# Interface substitutions in a minibinder against a *Mariprofundus erugo* acetyltransferase

Target acetyltransferase, possibly a single domain: MSRLLVLGAGGHGKVLAEAAEASGRWDAIAMLDDRHSLLNGSLRWPVIGSIDDCSVFSSEWSDAIVAVGHSVTRLRWLEMVESLGFAIPVVVHPSAWVSPSAKIAGGTVIMANATVQADARLGRGCIVNTGASVDHDCRLGAGVHICPGVHLGGEVVIGDGSWLGIGCSVIHCRTIGCEVMVAAGATVIDDIEDGMTVAGVPAREIISRRNKS

Starting 94-residue binder: SEEEELEFEVLKDYALEQADDFGPFDSDSDSDVVNRELFEVFEDLLERRGFEFDSDAFQEVFEQAMDRLRNGEISLDKLFDILFNYVFNGGSLQ

The two are predicted to dock like this:
């Protein structure tokens, strides 16, 4: 009996739980959220405890997935639930395409109408959000968020923790570093170093504060 | 500057998206835990982007702004305007 706990019952949590339900892979779905007293009964799925209650459920619930947008929190909670013995699945919406040759680490979610193409490699705890596309041979680090409607060309590399804003595009064969922020609608035509914030068409670095002491 | 205004908007867009995990923010939904978790997300964002600020002073500004949000005095969009203006003005509100 496969039973899925979704950690986080906010906006992303509802979308993720719905994708998991639509996939038909779990016999039951429930959620954890520190607001469970307020939220239980208001959502389609029960909100059965706080995040800290996770260990109480480890003997009855087989799988856990984290549904928060903040990458540091998401990866930390994935590590916690894994240490408690939960399986960490990949959740794929049934309307998404995921190539059989793609390699996707646990904790990553592939949302409605998203596409992951041949030989792509996605690290732990990524979000490939609604309608986004990850083309052939892309490599994403851990905790990368590909926001709705983002399109990556082939052989794009994205480092850990980077956030690519809604509707942005990256041309083929570009390397985006770790902890990069790409503004909504930007068009990336050059490599981007770690920690940069970029915006515009074409995207340009707008400020870096990394050298402050 | 024009670059600071663009950075402001990128950071605000990110913050608004993260806040979606913690709503609603009204007088019937209260938790010191929710406020603390949201503050940690925002503090992490600012630290990773290289801002320097007095964490205790900033937390006070944040909590006062959250009170106004929950009382319906300001929108979530305005809350982040207040917070980012505070940080961009070097920890001083005008």
């Amino acid at each position: 009996m496969s039973r899925l706990l979704v950690l986080g019952a906010g906006g992303h949590g509802k979308v993720l739980a719905e994708a998991a339900e639509a996939s038909g892979r779990w016999d039951a779905i429930a959620m954890l959220d520190d607001r469970h007293s307020l939220l239980n009964g208001s959502l389609r799925w029960p909100v059965i405890g706080s995040i800290d209650d996770c260990s109480v459920f480890s003997s009855e619930w087989s799988d856990a997935i984290v549904a928060v947008g903040h990458s540091v929190t998401r990866l930390r909670w994935l590590e916690m639930v894994e240490s408690l013995g939960f399986a960490i699945p990949v959740v794929v919406h049934p309307s998404a395409w995921v190539s059989p040759s793609a390699k996707i680490a646990g904790g990553t979610v592939i949302m409605a109408n998203a596409t992951v193409q041949a030989d792509a490699r996605l690290g732990r705890g990524c979000i490939v959000n609604t309608g986004a596309s990850v083309d052939h041979d892309c490599r994403l680090g851990a905790g990368v968020h590909i926001c709705p409607g983002v399109h990556l060309g082939g052989e794009v590399v994205i480092g850990d923790g980077s956030w690519l804003g809604i509707g942005c595009s990256v041309i083929h064969c570009r390397t985006i570093g770790c902890e990069v922020m790409v503004a909504a609608g930007a068009t990336v035509i050059d490599d981007i170093e770690d920690g940069m914030t970029v915006a515009g068409v074409p995207a340009r670095e707008i400020i870096s504060r990394r050298n402050k002491s | 500057s024009e670059e600071e205004e663009l950075e402001f908007e990128v950071l605000k867009d990110y913050a608004l998206e993260q806040a979606d995990d913690f709503g609603p923010f009204d007088s019937d939904s209260d938790s010191d835990v929710v406020n603390r978790e949201l503050f940690e997300v925002f503090e992490d964002l600012l630290e990773r982007r290289g801002f320097e600020f007095d964490s205790d002073a900033f937390q006070e500004v944040f909590e006062q702004a959250m009170d106004r949000l929950r009382n319906g005095e300001i929108s979530l969009d305005k809350l982040f305007d207040i917070l980012f203006n505070y940080v961009f003005n070097g920890g001083s509100l005008q």

Binder helix 1 runs from target Ile206 and Ile207, across a hydrophobic patch formed by target Met181, Ala183 and Trp163, to the loops bearing target Gly11, Arg35 and Gly69. Helix 2 passes target Asp34, His70 and Glu179.

All structures and outcomes are computed predictions, without experimental confirmation. Each candidate is built from and compared with the incumbent, the best design so far. Residues belong to the binder unless marked as the target's.

## Helix 2 and the ends of helix 1

The first candidate is Asp20Trp+Gly23Thr+Arg49Asn. The Asp20 and Gly23 backbones hydrogen-bond to target Gly11 and Arg35, respectively. Arg49, in helix 2, rests against target Met181 and bonds to target Thr197 and the target backbone at Glu179, Gly195 and Met196. The model predicts impaired binding. Of these Arg49 contacts, Asn49 keeps only target Thr197, and Arg48 loses its salt bridge to target Glu179. Asparagine's shorter reach is a plausible cause, though not an isolated one.

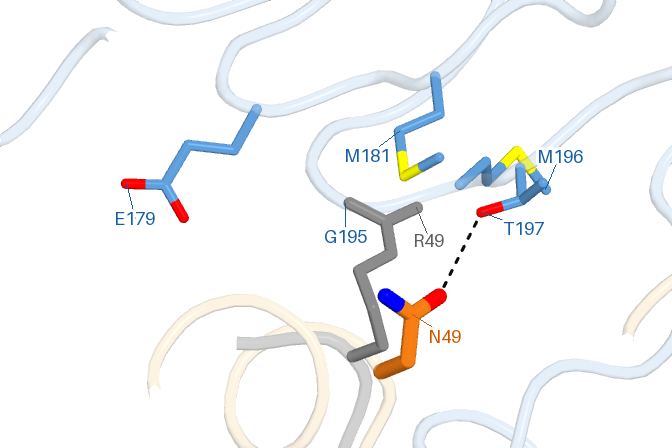
Arg49Asn beside target Glu179, Met181, Gly195, Met196 and Thr197, with the old side chain gray, the new one orange and target residues blue. Throughout, dashed lines are the polar contacts of just the one model drawn; the text counts only contacts that most of the models share.

Val33Asp+Val34Gln+Val41Tyr replaces helix 2 valines that contact target Asp34, Arg35 and His70, respectively. Against the target, this variant is predicted to perform far worse than the incumbent. Tyr41 still meets target His70, but Asp33 has no stable partner and Gln34 only grazes target Arg35. Lost packing, added bulk and a new acid near target Asp34 may all contribute.

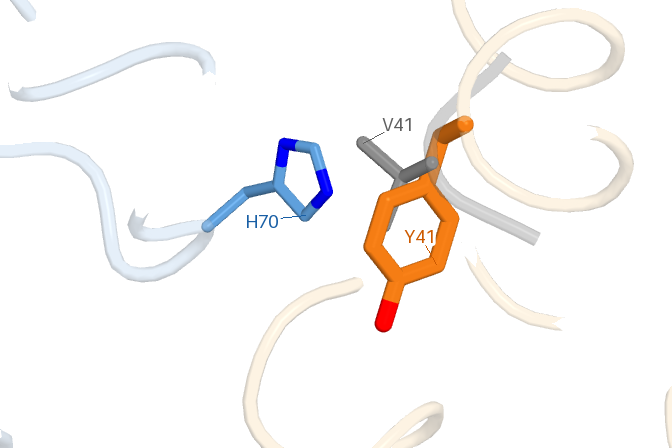
Val41Tyr beside target His70.

Glu4Lys reverses the charge of a helix 1 residue lying against target Ile207. With this substitution, predicted binding stays about level. Lys4 only brushes target Ser208, while Glu7 gains a hydrogen bond to that serine, so small gains and losses may cancel.

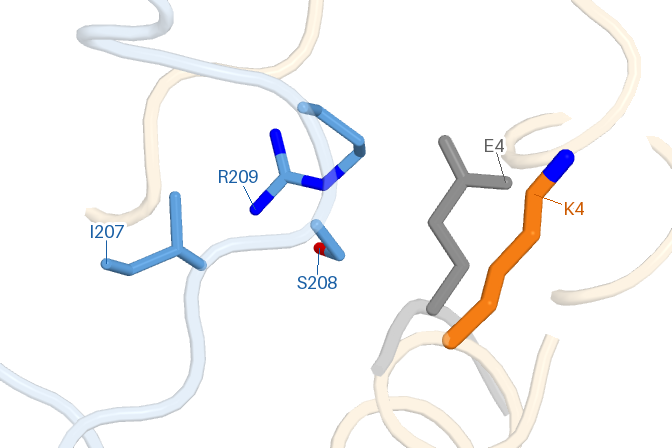
Glu4Lys with target Ile207, Ser208 and Arg209.

Glu37Arg changes a helix 2 acid that sits close to another acid, target Asp34. When it is introduced, the modelled complex is tighter, and this candidate becomes the incumbent. Arg37 forms a salt bridge with target Asp34 and lies against target Trp77. Turning repulsion into attraction probably explains the gain, which comes despite the loss of Glu7's bridge to target Arg209.

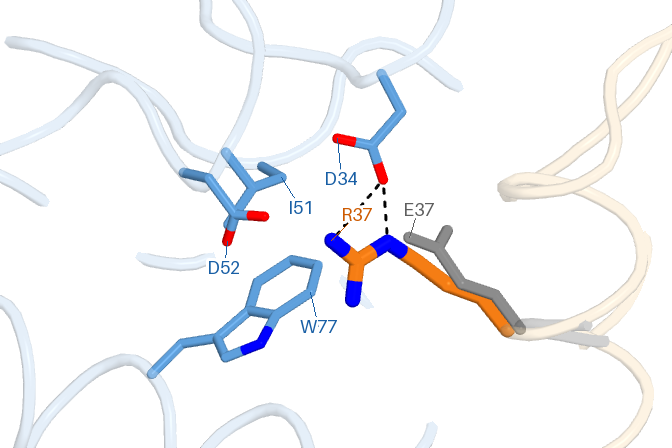
Glu37Arg among target Asp34, Ile51, Asp52 and Trp77.

## The binder's loops

Ser29Thr adds a methyl group to a loop residue in marginal contact with target Leu38. It leaves predicted binding about equally good. Thr29 settles against target Arg35 and Leu38, but this extra packing appears to be worth little.

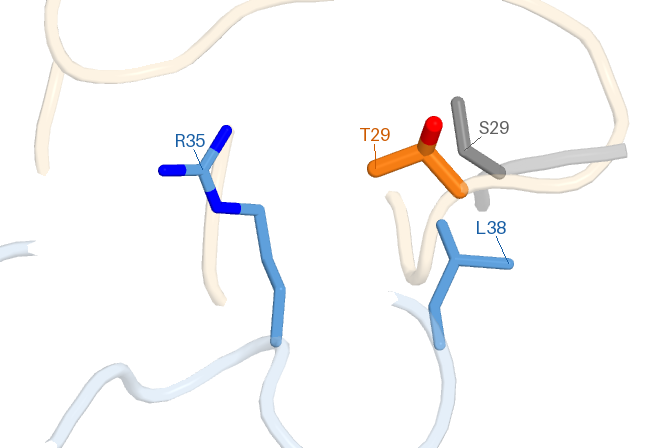
Ser29Thr near target Arg35 and Leu38.

Gly91Asp alters a loop position with no lasting target contact. The model reports essentially unaltered binding. Although Asp30 now touches target Arg35, Asp91 finds no partner, which probably explains the tolerance.

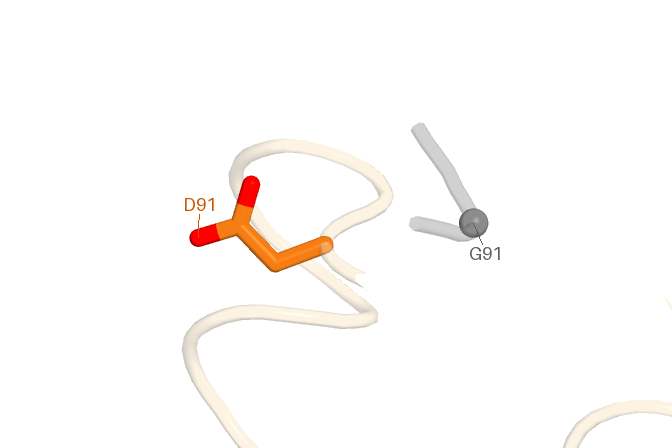
Gly91Asp, with the old binder overlaid on the new pose and no target residue close enough to draw.

## Along the two contact helices

Glu4Met+Phe22Ile+Leu45Val spans both helices. In the incumbent, Glu4 pairs with target Arg209, the Phe22 backbone bonds to target Arg35, and Leu45 rests on target Met181. The variant performs far worse in the prediction. Ile22 keeps the backbone bond, but Met4 and Val45 disengage, the binder shifts, and Arg37 loses its bridge to target Asp34. Shortening Leu45 may help unseat helix 2, although any of the substitutions could contribute.

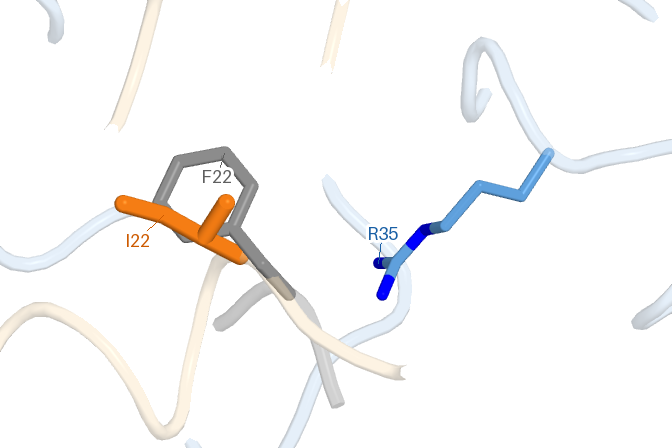
Phe22Ile beside target Arg35.

Asp44His+Arg49His+Phe88Leu affects Asp44's hydrogen bond to target His70, the Arg49 network, and a glancing contact from Phe88, in helix 4, to target Arg209. If these substitutions are made, predicted binding goes down. His44 still bonds to target His70. His49 bonds to target Thr197 and Arg209 but loses target Glu179, Met181, Gly195 and Met196, again suggesting that arginine's reach matters.

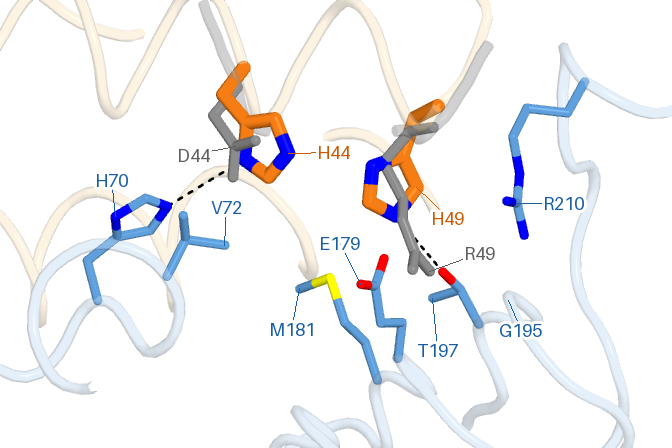
Arg49His and Asp44His with target residues including His70, Glu179, Met181 and Thr197.

Arg37Lys exchanges the residue touching target Asp34 and Trp77 for another cation. When it is introduced, the modelled complex is about as tight as before. Lys37 keeps the salt bridge without the tryptophan contact, implying that charge is the important feature. The incumbent retains arginine.

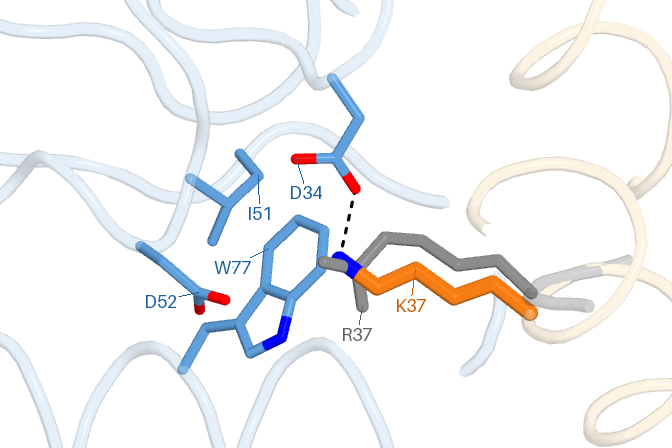
Arg37Lys among target Asp34, Ile51, Asp52 and Trp77.

Glu3Asp+Glu17Gln+Ser31Asn alters Glu3, which contacts target Ile207, Glu17, which bonds to target Trp163, and Ser31, a loop residue without a steady partner. The combination leaves the design a stronger predicted binder and is carried forward as the incumbent. Asp3 adds a salt bridge to target Arg204 and packing against target Ile206, Gln17 preserves the tryptophan contacts, and Asn31 bonds to the backbone of target Asp34. The new contacts at positions 3 and 31 are likely contributors, but their effects cannot be separated.

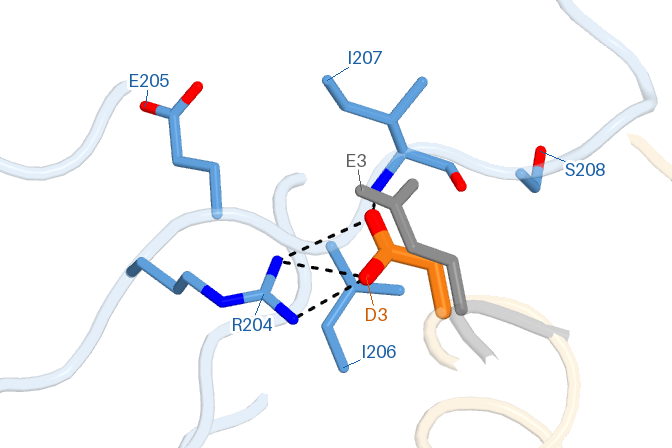
Glu3Asp beside the target segment from Arg204 to Ser208.

## The rim and outlying positions

Glu4Asp+Glu9Ala+Val33Lys changes Glu4, paired with target Arg209, Glu9, which has no regular partner, and Val33, which lies against target Asp34. The model indicates largely unaltered binding. Asp4 keeps its salt bridge and Lys33 gains one with target Asp52, while Glu7 loses its bridge to target Arg210, possibly an even trade.

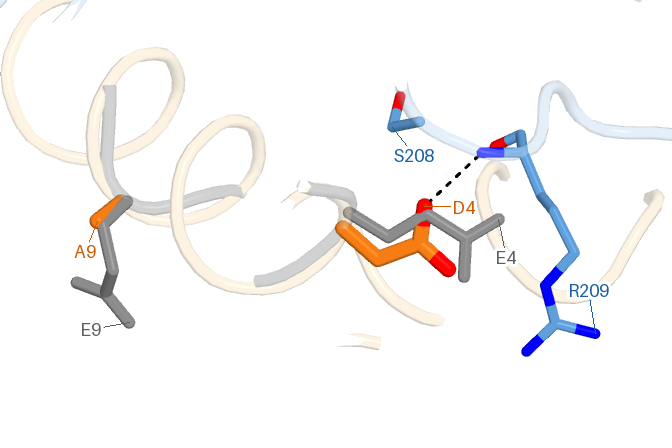
Glu4Asp and Glu9Ala with target Ser208 and Arg209.

Glu4Asp alone shortens the acid paired with target Arg209. This variant is predicted to perform on par with the incumbent. Here Asp4 only skims target Ser208 and Arg209, suggesting that this salt bridge is dispensable.

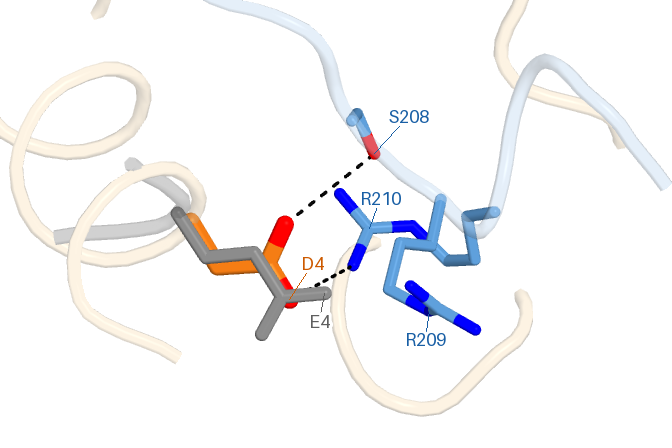
Glu4Asp near target Ser208, Arg209 and Arg210.

Val33Lys alone replaces the valine resting on target Asp34. With this change, expected binding holds about steady. Lys33 keeps that packing and again pairs with target Asp52. The cost of desolvating and ordering a lysine may offset the attraction.

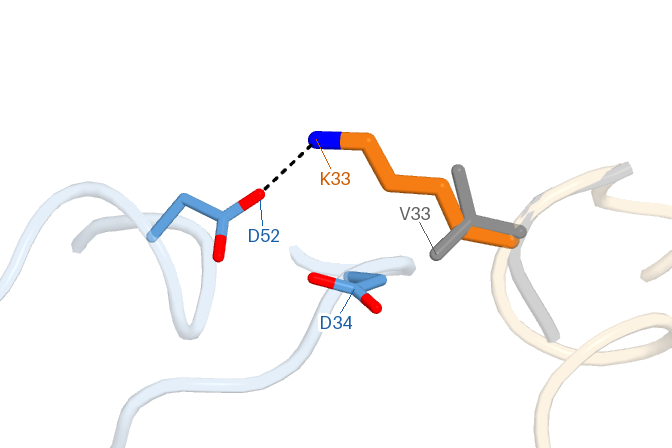
Val33Lys with target Asp34 and Asp52.

Glu52Asp+Val61Leu+Phe84Leu falls in a binder loop, helix 3 and helix 4, at positions without sustained target contact. It leaves the design a comparable predicted binder. None of the new residues engages the target either, which probably accounts for the result.

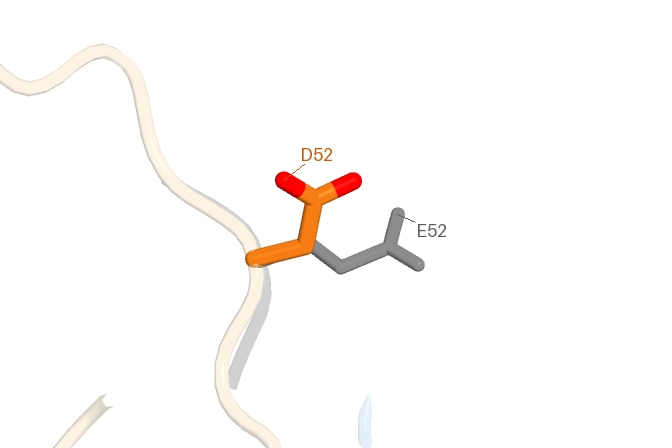
Binder substitution Glu52Asp, with no target residue close enough to draw.

## The hydrophobic patch and its flanks

Val10Gln+Tyr14Phe+Gly23Leu alters Val10, seated on target Met181, Ala183 and Thr197, Tyr14, against target Trp163 and Met181, and Gly23, whose backbone bonds to target Arg35. It leaves the design a far weaker predicted binder. Phe14 and Leu23 preserve their predecessors' contacts, but Gln10 retains only target Ala183, and Gln17 loses its hydrogen bond to target Trp163. A longer, polar residue at position 10 plausibly fits the patch poorly, though the other substitutions may share responsibility.

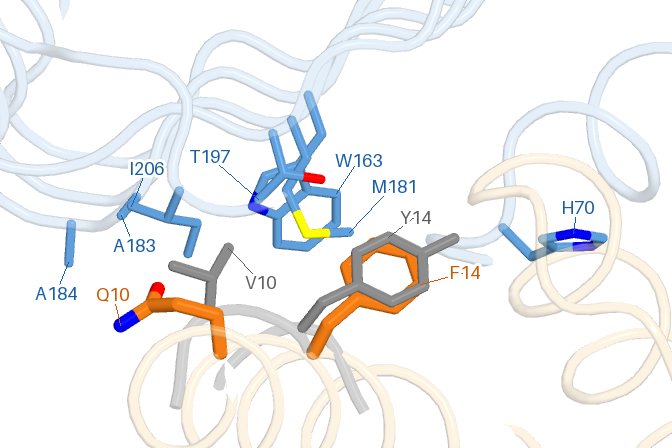
Val10Gln and Tyr14Phe with target residues including Trp163, Met181, Ala183 and Thr197.

Val34Thr puts a hydroxyl into a side chain lying against target Arg35. The computed result is little change in binding. Thr34 keeps the contact, probably because it shares valine's branched shape.

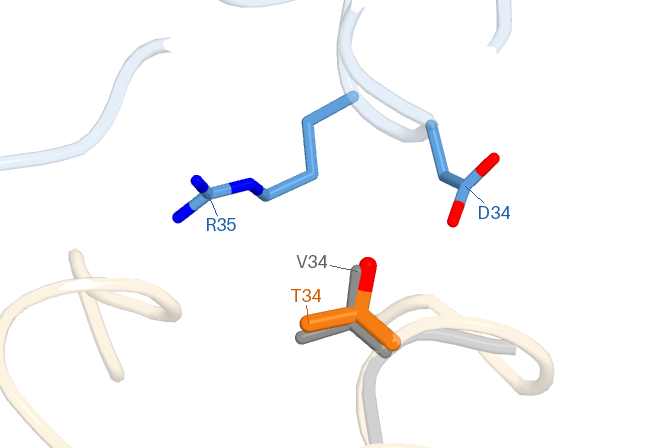
Val34Thr beside target Asp34 and Arg35.

Glu7Leu removes the helix 1 acid that pairs with target Arg210. Against the target, the variant is expected to roughly match the incumbent. Leu7 meets target Thr197, perhaps compensating for the missing salt bridge and for Val10's lost contact with target Met181.

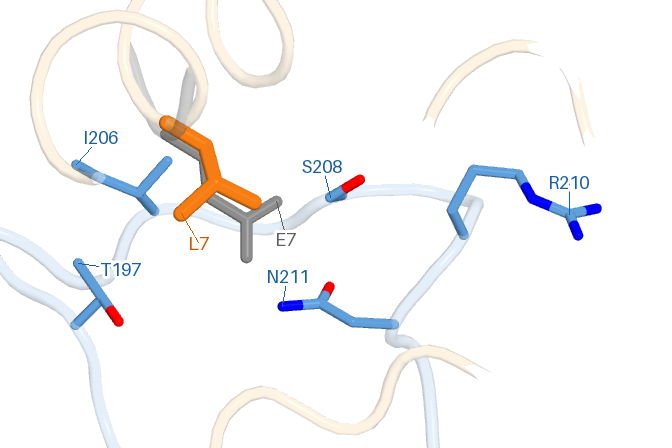
Glu7Leu with target residues including Thr197, Ile206 and Arg210.

Arg37Pro+Val41Ala+Arg48Lys lies along helix 2, where Arg37 engages target Asp34 and Trp77, Val41 contacts target His70, and Arg48 just reaches target Glu179. If these substitutions are made, predicted binding falls. Ala41 keeps its contact and Lys48 forms a salt bridge with target Glu179, but Pro37 has no partner, and Asn31 and Val33 both lose target Asp34. Proline may do the damage by removing the charge and distorting the helix, though it is not tested alone.

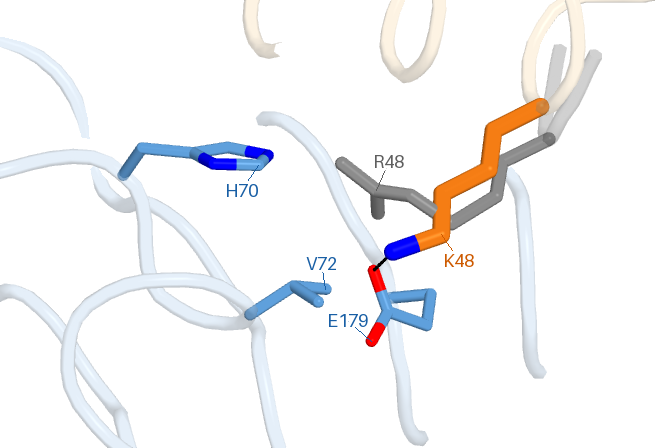
Arg48Lys with target His70, Val72 and Glu179.

## The whole interface

The best design carries Glu3Asp+Glu17Gln+Ser31Asn+Glu37Arg. It is predicted to bind better than the starting design, and its interface is modelled with confidence.

Final sequence: SEDEELEFEVLKDYALQQADDFGPFDSDSDNDVVNRRLFEVFEDLLERRGFEFDSDAFQEVFEQAMDRLRNGEISLDKLFDILFNYVFNGGSLQ

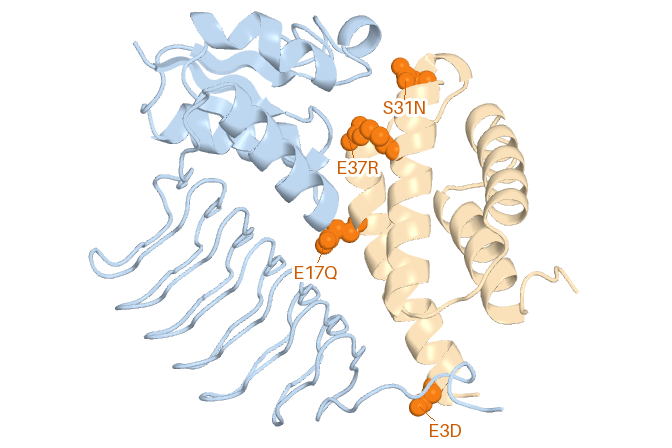
The final complex, with the target pale blue, the binder pale orange and side chains that differ from the start as orange spheres.

The predictions most clearly favor a positive side chain at binder position 37, either arginine or lysine, facing target Asp34. As a group, they also favor Asp3 near target Arg204, Gln17 on target Trp163 and Asn31 at the backbone of target Asp34.

Less direct evidence, from combined substitutions, favors keeping nonpolar packing around target Met181, with a compact valine at position 10 and a full-length leucine at 45. An aromatic ring at 14 is present in every candidate. A long arginine appears preferable at 49, where it reaches the target backbone, and valine or threonine suits 34. Positions 4, 7 and 29 tolerate the single substitutions tried, and an extra salt bridge from position 33 brings no clear predicted benefit.

The predictions disfavor an acid at 37. More tentatively, they argue against an acid at 33, proline within helix 2, a longer polar residue at 10, and shorter side chains at 45 or 49.